User: What surface does this nanobody cover on its target, a beta/gamma crystallin 'Greek key' domain-containing protein?

Target sequence: MTSTGMNMMSKHRGSYRMRIYERENFGGQVSELMDDCDNIMDRFRMSNCMSCNVMEGHWLMYEQPQYRGRMMYVRPGEYRNFMHMGSSSMRFMSMRRITDSCY

Starting nanobody: EVQLVESGGGLVQPGGSLRLSCAASGFTFSDYGMSWVRQAPGKGLEWIGRISKSGSTLYNPSLKSLVTISRDNSKNTLYLQMNSLRAEDTATYYCARIEYEDDDGVIILIDSRGYWGQGTTVTVSS

Backbone model:
Amino acid sequence: MTSTGMNMMSKHRGSYRMRIYERENFGGQVSELMDDCDNIMDRFRMSNCMSCNVMEGHWLMYEQPQYRGRMMYVRPGEYRNFMHMGSSSMRFMSMRRITDSCY
Amino acid sequence: EVQLVESGGGLVQPGGSLRLSCAASGFTFSDYGMSWVRQAPGKGLEWIGRISKSGSTLYNPSLKSLVTISRDNSKNTLYLQMNSLRAEDTATYYCARIEYEDDDGVIILIDSRGYWGQGTTVTVSS
């Protein structure tokens, strides 16, 4: 793949859309993302994300702002909580898209 | 103590290939899924893909045609084969142990607290 080929394919925009919720089970404050967000408190005045609905695209979600902390990969689907292996629910503060490659 | 040591990075020309290794110790390697992540200079972490304890793979859609993850449980070693490398693939590459994965594809990776290595740097320059 040449650099020119990558530029041509990068104009093929994937579709990215998710709703993030302050509380489990789609409760509390809701916000919608179609692009990367490095801090949901700054952008939406939202203290954290404890559930989400990924409508389009694949995403990485991070416990801390600026894409730091534990990282969770999510794809389209409903995520009513992030309690796994009996542990406390994870809470997310930043998210970024996994953009399609030009291949 | 869990230790993961990445190796195999270096300078490569665009279009080239590179195989990275991750030597694991301090835990029963065959009991855990494993993942590769990378961090380009000045950017956040990017997930590359994972391989389950049984050998099933799942890849970042953006990289699916460029990478192959494999494991050798007899050597406690995880591998990342990268092909058709581009300048944007310049990054530090880390292996990580998966702490949780369910049937819905939710994968939890614990950063830097004994479950990630120091990384190995790949530079792709023309």

Expert: It covers the target strand around M71, M72 and Y73, along with neighbouring strands and loops. The binder's CDR3 pairs with that strand through backbone hydrogen bonds and reaches target H84, M85 and M90, while framework residues V37, L45 and W47 gather around target M71. Numbering runs sequentially along each chain, not by an antibody scheme. All structures and binding outcomes here are predictions, unsupported by experiment.

User: What does I108->F do in CDR3?

Expert: It ranks worse than the starting design, which remains the baseline. Binder I108 rests against target H84 and M90, and with phenylalanine no reliable binding pose emerges. The ring may fit poorly in this arrangement of the loop.

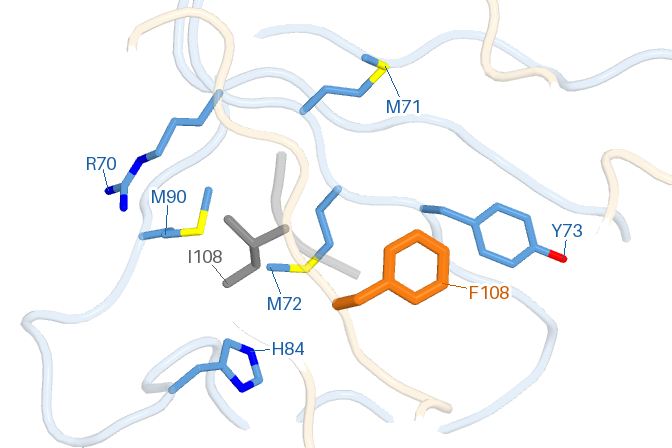
I108->F laid onto the earlier pose, with the old side chain gray, the new one orange and target residues, including Y73, H84 and M90, blue. Here and below, any dashes link polar atoms that lie close in one sampled model; only those that persist from model to model count as bonds in the text.

User: And I108->R?

Expert: Predicted affinity is lower. The binder can no longer be placed with confidence, perhaps because a long, charged side chain is a poor substitute for isoleucine beside target M90.

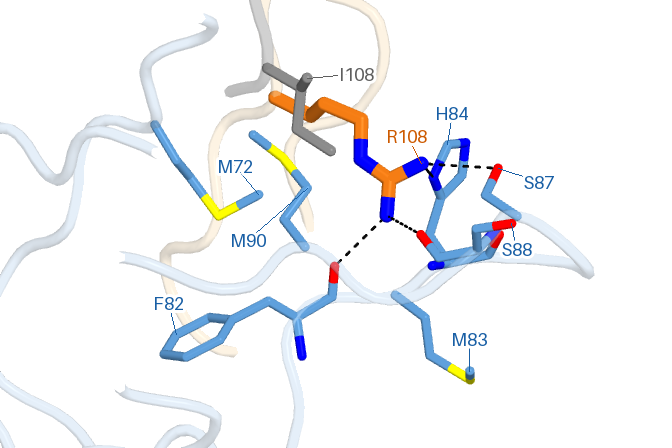
I108->R with target residues including M72, H84 and M90.

User: How about L109->W, next door?

Expert: The modelled interface deteriorates. Binder L109 makes a backbone hydrogen bond with target M71, whereas the variant has no dependable pose. The bulky indole may disturb that strand pairing.

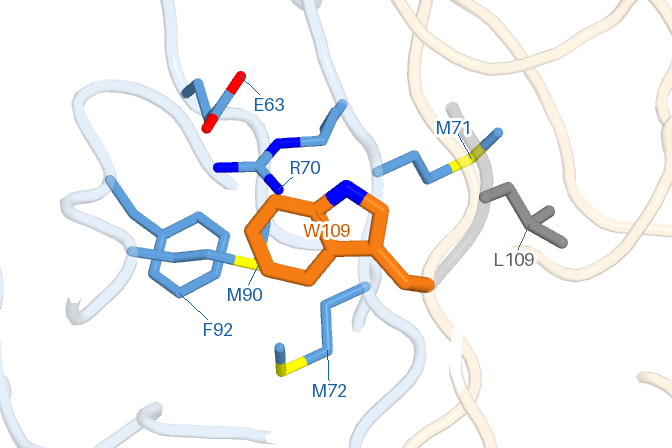
L109->W laid onto the earlier pose, near target M71, M72, M90 and F92.

User: What happens with Y100->E in CDR3?

Expert: This swap is predicted to weaken binding. The binder's tyrosine lies against target H84 and M85, and glutamate leaves the docking uncertain. A carboxylate probably covers that patch less well than a ring.

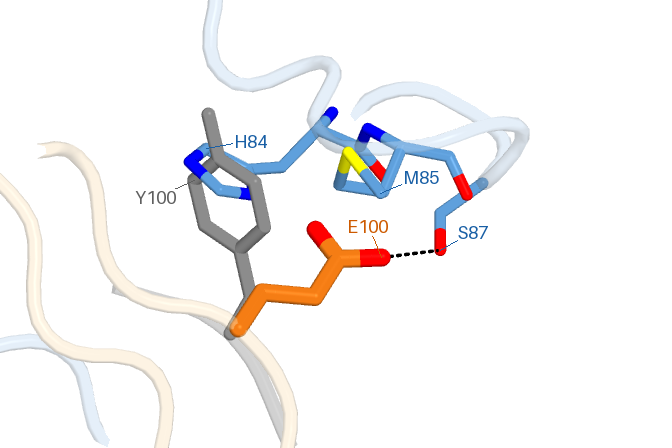
Y100->E beside target H84, M85 and S87.

User: And E99->P?

Expert: It ranks worse, with no trustworthy pose. Binder E99 only grazes target M85, so contacts explain little. Proline might restrict the shape of CDR3.

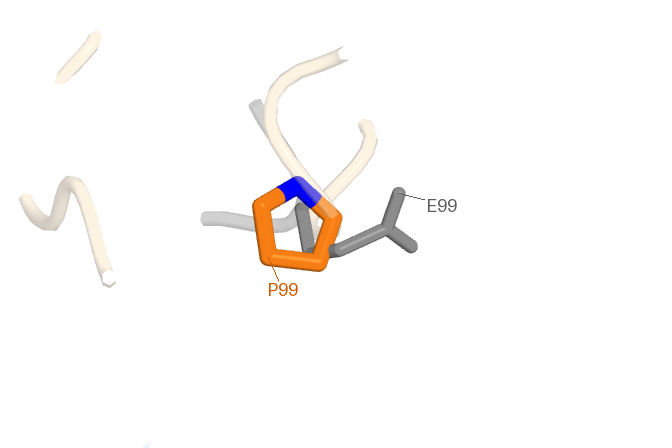
E99->P laid onto the earlier pose, with no target residue near enough to draw.

User: What about V106->D, further along CDR3?

Expert: It ranks far better and becomes the baseline. Valine sits against target M72, Y79 and H84, whereas aspartate forms a salt bridge and a backbone hydrogen bond with target R75. Binder L109 gains contact with target M85, and binder I110 now leans on target M71 and pairs with its backbone, though binder N60 loses touch with target I98. The new charge pair plausibly anchors the loop in a shifted alignment along the target strand.

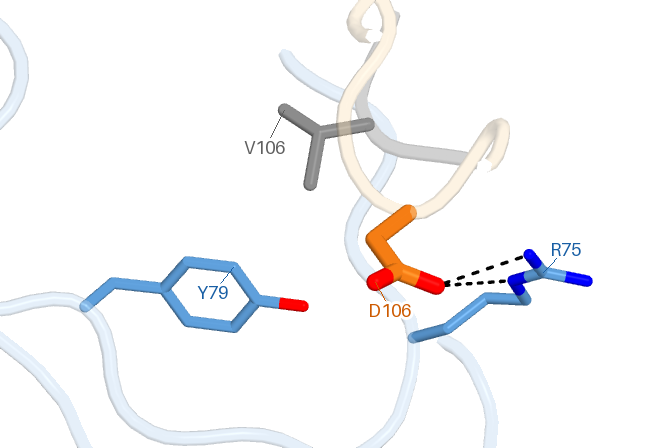
V106->D with target R75 and Y79, the old binder laid onto the new pose.

User: From there, what does I110->L do?

Expert: Predicted affinity is far lower. Binder I110 holds target M71 through both backbone and side chain, yet its isomer yields no convincing complex. Isoleucine branches at the beta carbon, which favors an extended strand, and leucine may support that shape less well.

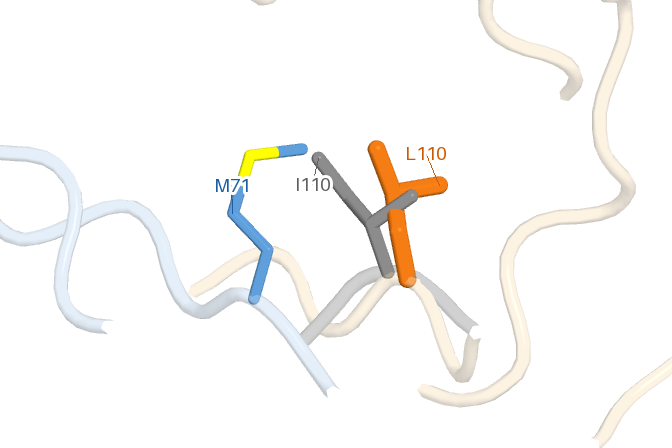
I110->L next to target M71.

User: And I107->G?

Expert: The modelled interface deteriorates sharply. In the baseline, binder I107 nestles among target M72, V74 and Y79, while the glycine variant has no settled placement. Losing the hydrophobic side chain and loosening the backbone could both contribute.

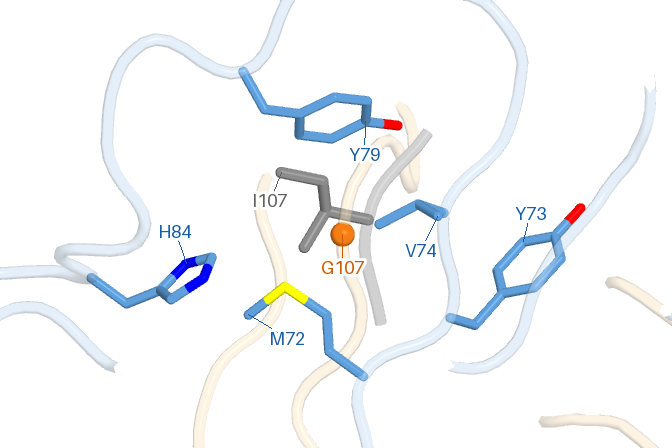
I107->G among target residues including M72, V74 and Y79.

User: How does I110->V fare?

Expert: It ranks worse. Valine keeps both the backbone bond and the side-chain contact with target M71, so the contacts show no clear cause. Its beta branch may preserve the strand while its smaller size covers less of the methionine.

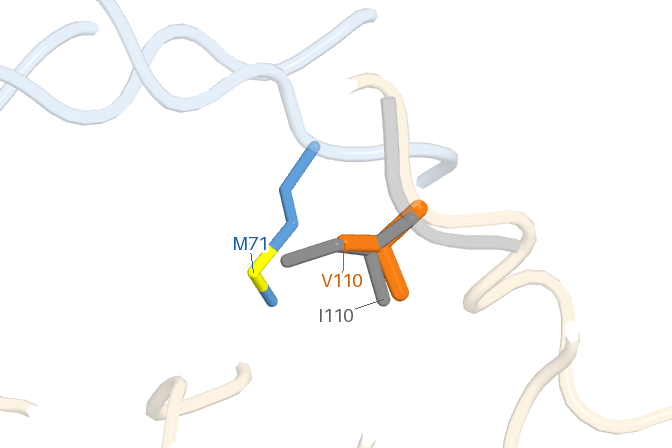
I110->V beside target M71.

User: What about E99->Y?

Expert: It is predicted to diminish binding greatly. In this baseline, binder E99 forms a salt bridge with target R70. Tyrosine cannot supply that charge, which may be part of why the pose becomes unreliable.

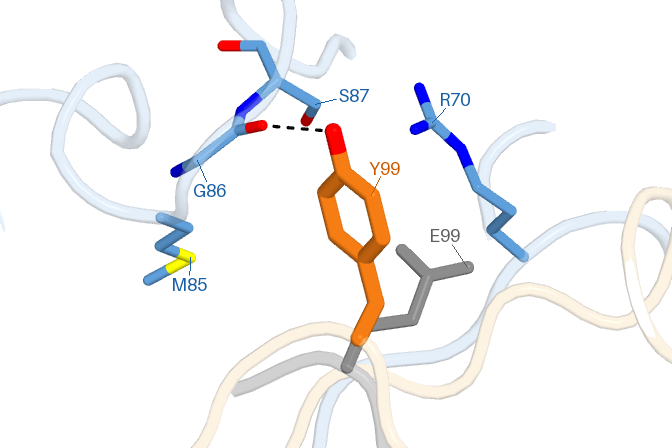
E99->Y with target R70, M85, G86 and S87.

User: What comes of Y100->D + S112->I + R113->S, all in CDR3?

Expert: This trial ranks far worse, and the docking is uncertain. In the baseline, binder Y100 touches target M85, binder S112 hydrogen-bonds to the backbone of target G69 and M71, and binder R113 lies against target G69 and the like-charged R70. Losing the ring or the serine hydroxyl could be costly, but no single swap can be blamed.

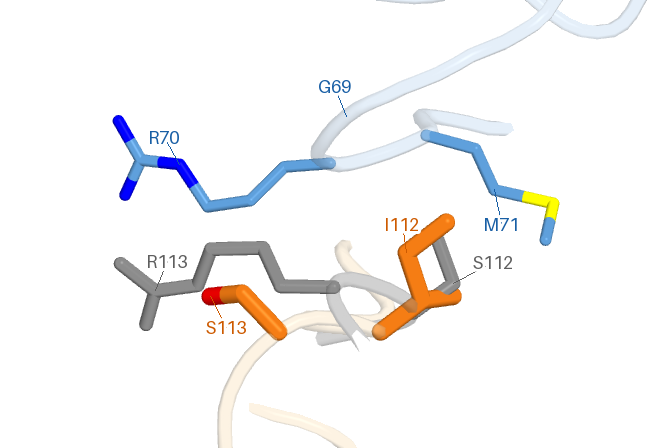
S112->I + R113->S near target G69, R70 and M71.

User: And D104->P, in the same loop?

Expert: Predicted affinity is much lower. The backbone of binder D104 hydrogen-bonds to target R75, and with proline no credible pose appears. Its rigid ring may prevent the turn the loop needs here.

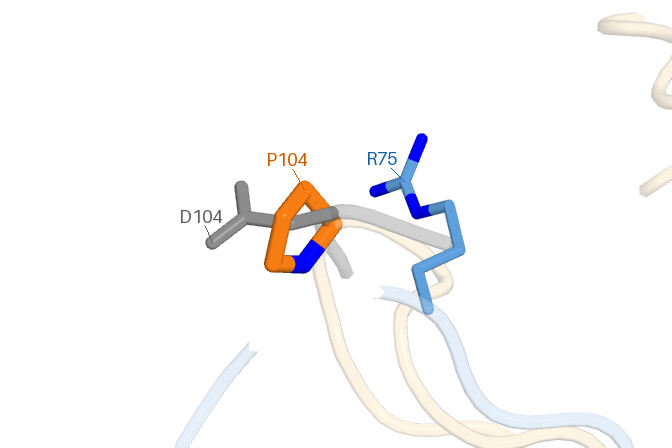
D104->P beside target R75.

User: What does L58->Y do in CDR2?

Expert: It is predicted to weaken binding substantially. Binder L58 rests on target Y73, and the variant cannot be reliably positioned. A larger, more polar side chain may not fit there.

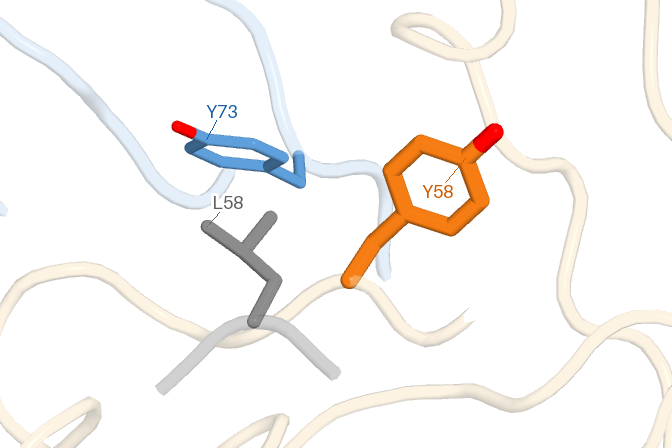
L58->Y next to target Y73.

User: How about I107->V in CDR3?

Expert: The modelled interface improves, and the swap joins V106->D in the baseline. Valine keeps contact with target M72 and Y79 and trades target V74 for M85. Binder D106 settles against target R75, while the backbone bonds from binder D104 and G105 to that arginine disappear, as does the salt bridge from binder E99 to target R70. These mixed changes offer no obvious cause. Valine may fit more easily while retaining the hydrophobic, strand-favoring character that glycine lacks.

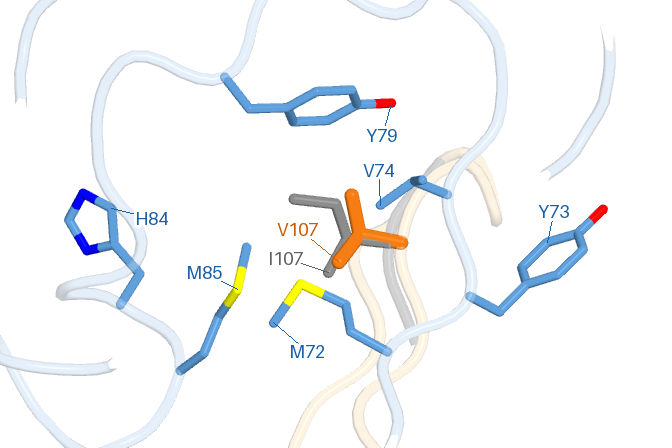
I107->V among target residues including M72, V74, Y79 and M85.

User: What happens with S52->R + I108->F + R113->S?

Expert: The combination is predicted to strengthen binding, and all three swaps carry forward. Binder position 52, in CDR2, has no lasting target contact before or after. Binder F108 lies against target Y73 and pairs with its backbone, as I108 does by this stage. That differs from the starting position beside target H84 and M90, which may explain why phenylalanine is now accommodated.

Binder S113 only brushes target G69 and R70, presumably easing the repulsion between arginines. Binder D102 gains a salt bridge to target R75, binder V107 moves from target M72 to R75, and binder D111 meets target R70. Meanwhile, binder D106 loses its backbone bond to target R75, and binder W47 leaves target M71. This trial alone cannot apportion the credit.

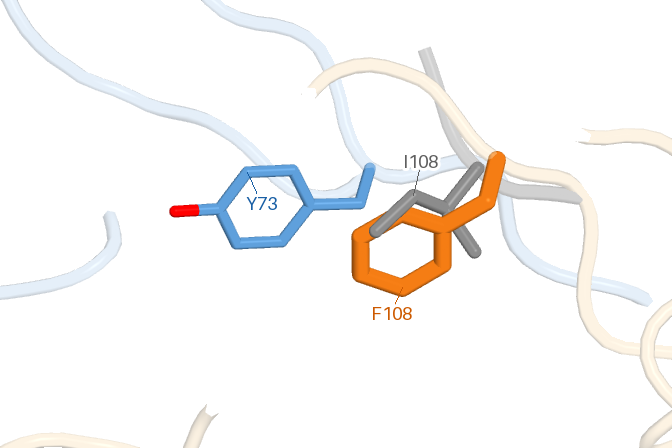
I108->F beside target Y73.

User: And Y100->K + D106->P + L109->M?

Expert: The modelled interface deteriorates severely, leaving no dependable pose. In the baseline, binder Y100 contacts target M85, binder D106 contacts target R75, and binder L109 sits against target M72 and M90. Proline could distort the loop, but the other swaps may matter as much.

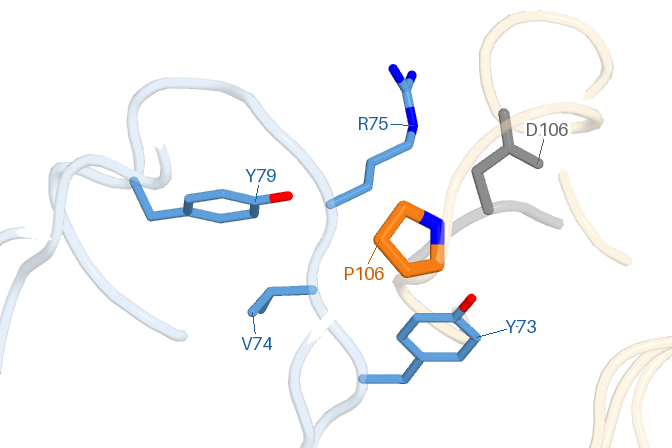
D106->P with target Y73, V74, R75 and Y79.

User: What does F108->I do on its own?

Expert: It ranks far worse, which isolates the value of phenylalanine in this baseline. Isoleucine keeps the backbone bond and side-chain contact with target Y73. Binder D106 regains its salt bridge and backbone bond with target R75, binder D102 loses its bridge, and binder V107 returns from target R75 to M72. An aromatic ring probably suits target Y73 better, though the rearrangement may also count.

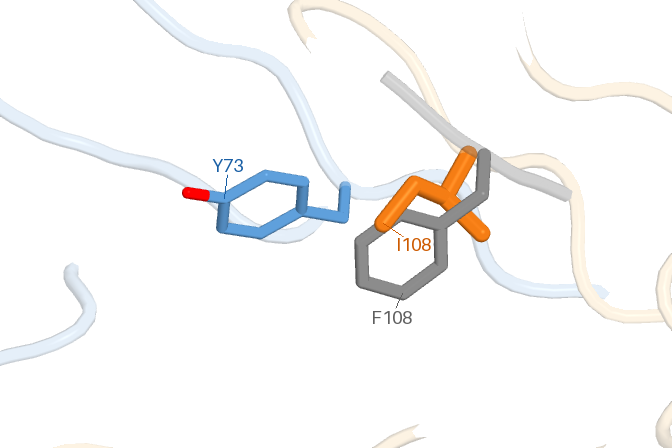
F108->I next to target Y73.

User: And F108->G?

Expert: Predicted affinity is far lower. The backbone bond to target Y73 survives, but the side-chain contact goes and the binder shifts. Binder W47, R50 and L58 pick up target M71, Y73 and I98 respectively, while binder V37 leaves target M71 and binder L45 loses its hydrogen bonds to target Y62 and Y67. Backbone pairing alone seems insufficient at this position.

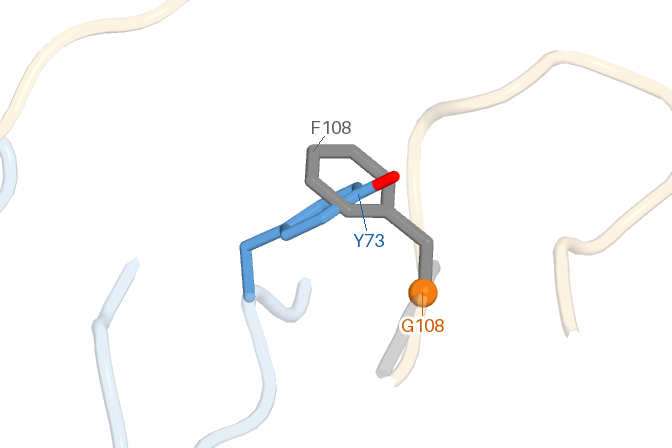
F108->G beside target Y73.

User: What about Y100->K + D106->L + S113->T?

Expert: Together they are predicted to diminish binding greatly, so the baseline stands. Binder K100 and L106 still touch target M85 and R75 respectively, T113 makes no persistent contact, and binder S112 loses its hydrogen bond to the backbone of target M71. Removing an acid and adding a base may be unfavorable against this arginine-bearing surface, but the effects cannot be separated.

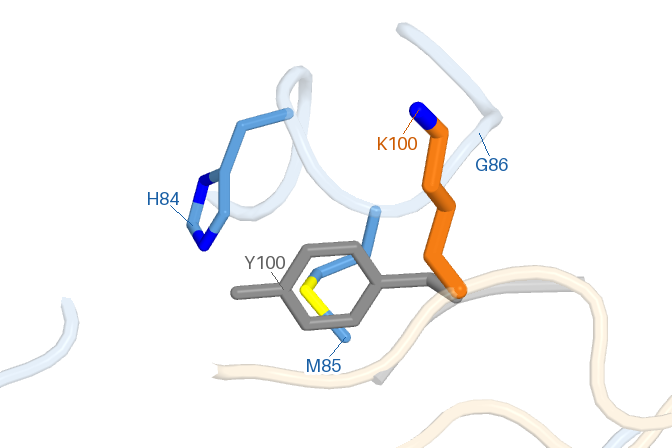
Y100->K near target H84, M85 and G86.

User: Which design ranks best overall?

Expert: The one carrying S52->R + V106->D + I107->V + I108->F + R113->S. It ranks far better than the start, and its interface is predicted with confidence.

Final sequence: EVQLVESGGGLVQPGGSLRLSCAASGFTFSDYGMSWVRQAPGKGLEWIGRIRKSGSTLYNPSLKSLVTISRDNSKNTLYLQMNSLRAEDTATYYCARIEYEDDDGDVFLIDSSGYWGQGTTVTVSS

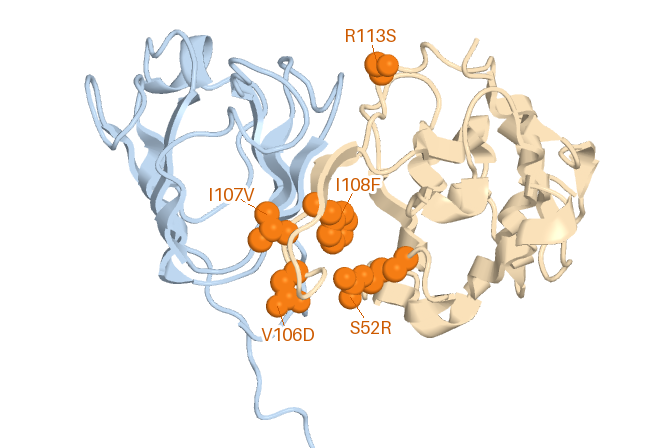
The whole final complex, with the target pale blue, the binder pale orange and side chains that differ from the start as orange spheres.

User: So what does this target want from a binder?

Expert: The predictions favor a CDR3 that runs as a strand alongside target M71 to Y73, paired through the backbones of binder positions 108 and 110. In that alignment they favor a compact hydrophobic valine at binder 107 by target Y79, phenylalanine at 108 against target Y73, and isoleucine at 110 on target M71. Binder L109 covers target M72 and M90, binder Y100 covers target M85, and the hydroxyl of binder S112 bonds to the target backbone.

Acidic residues are favored near target R75. Aspartate at binder 106 brings a large predicted gain, although binder D102 holds the salt bridge in the final model. Outside CDR3, binder V37, L45, W47, L58 and P61 provide a hydrophobic face for target L60, M71, Y73 and I98.

The predictions disfavor proline at binder 99 or 104, glycine at 107 or 108, leucine or valine at 110, glutamate at 100, and the larger aromatic residues tried at 58, 99 and 109. These preferences can depend on the pose: phenylalanine at binder 108 ranks worse in the starting design, yet is strongly favored in the later one, where it faces target Y73.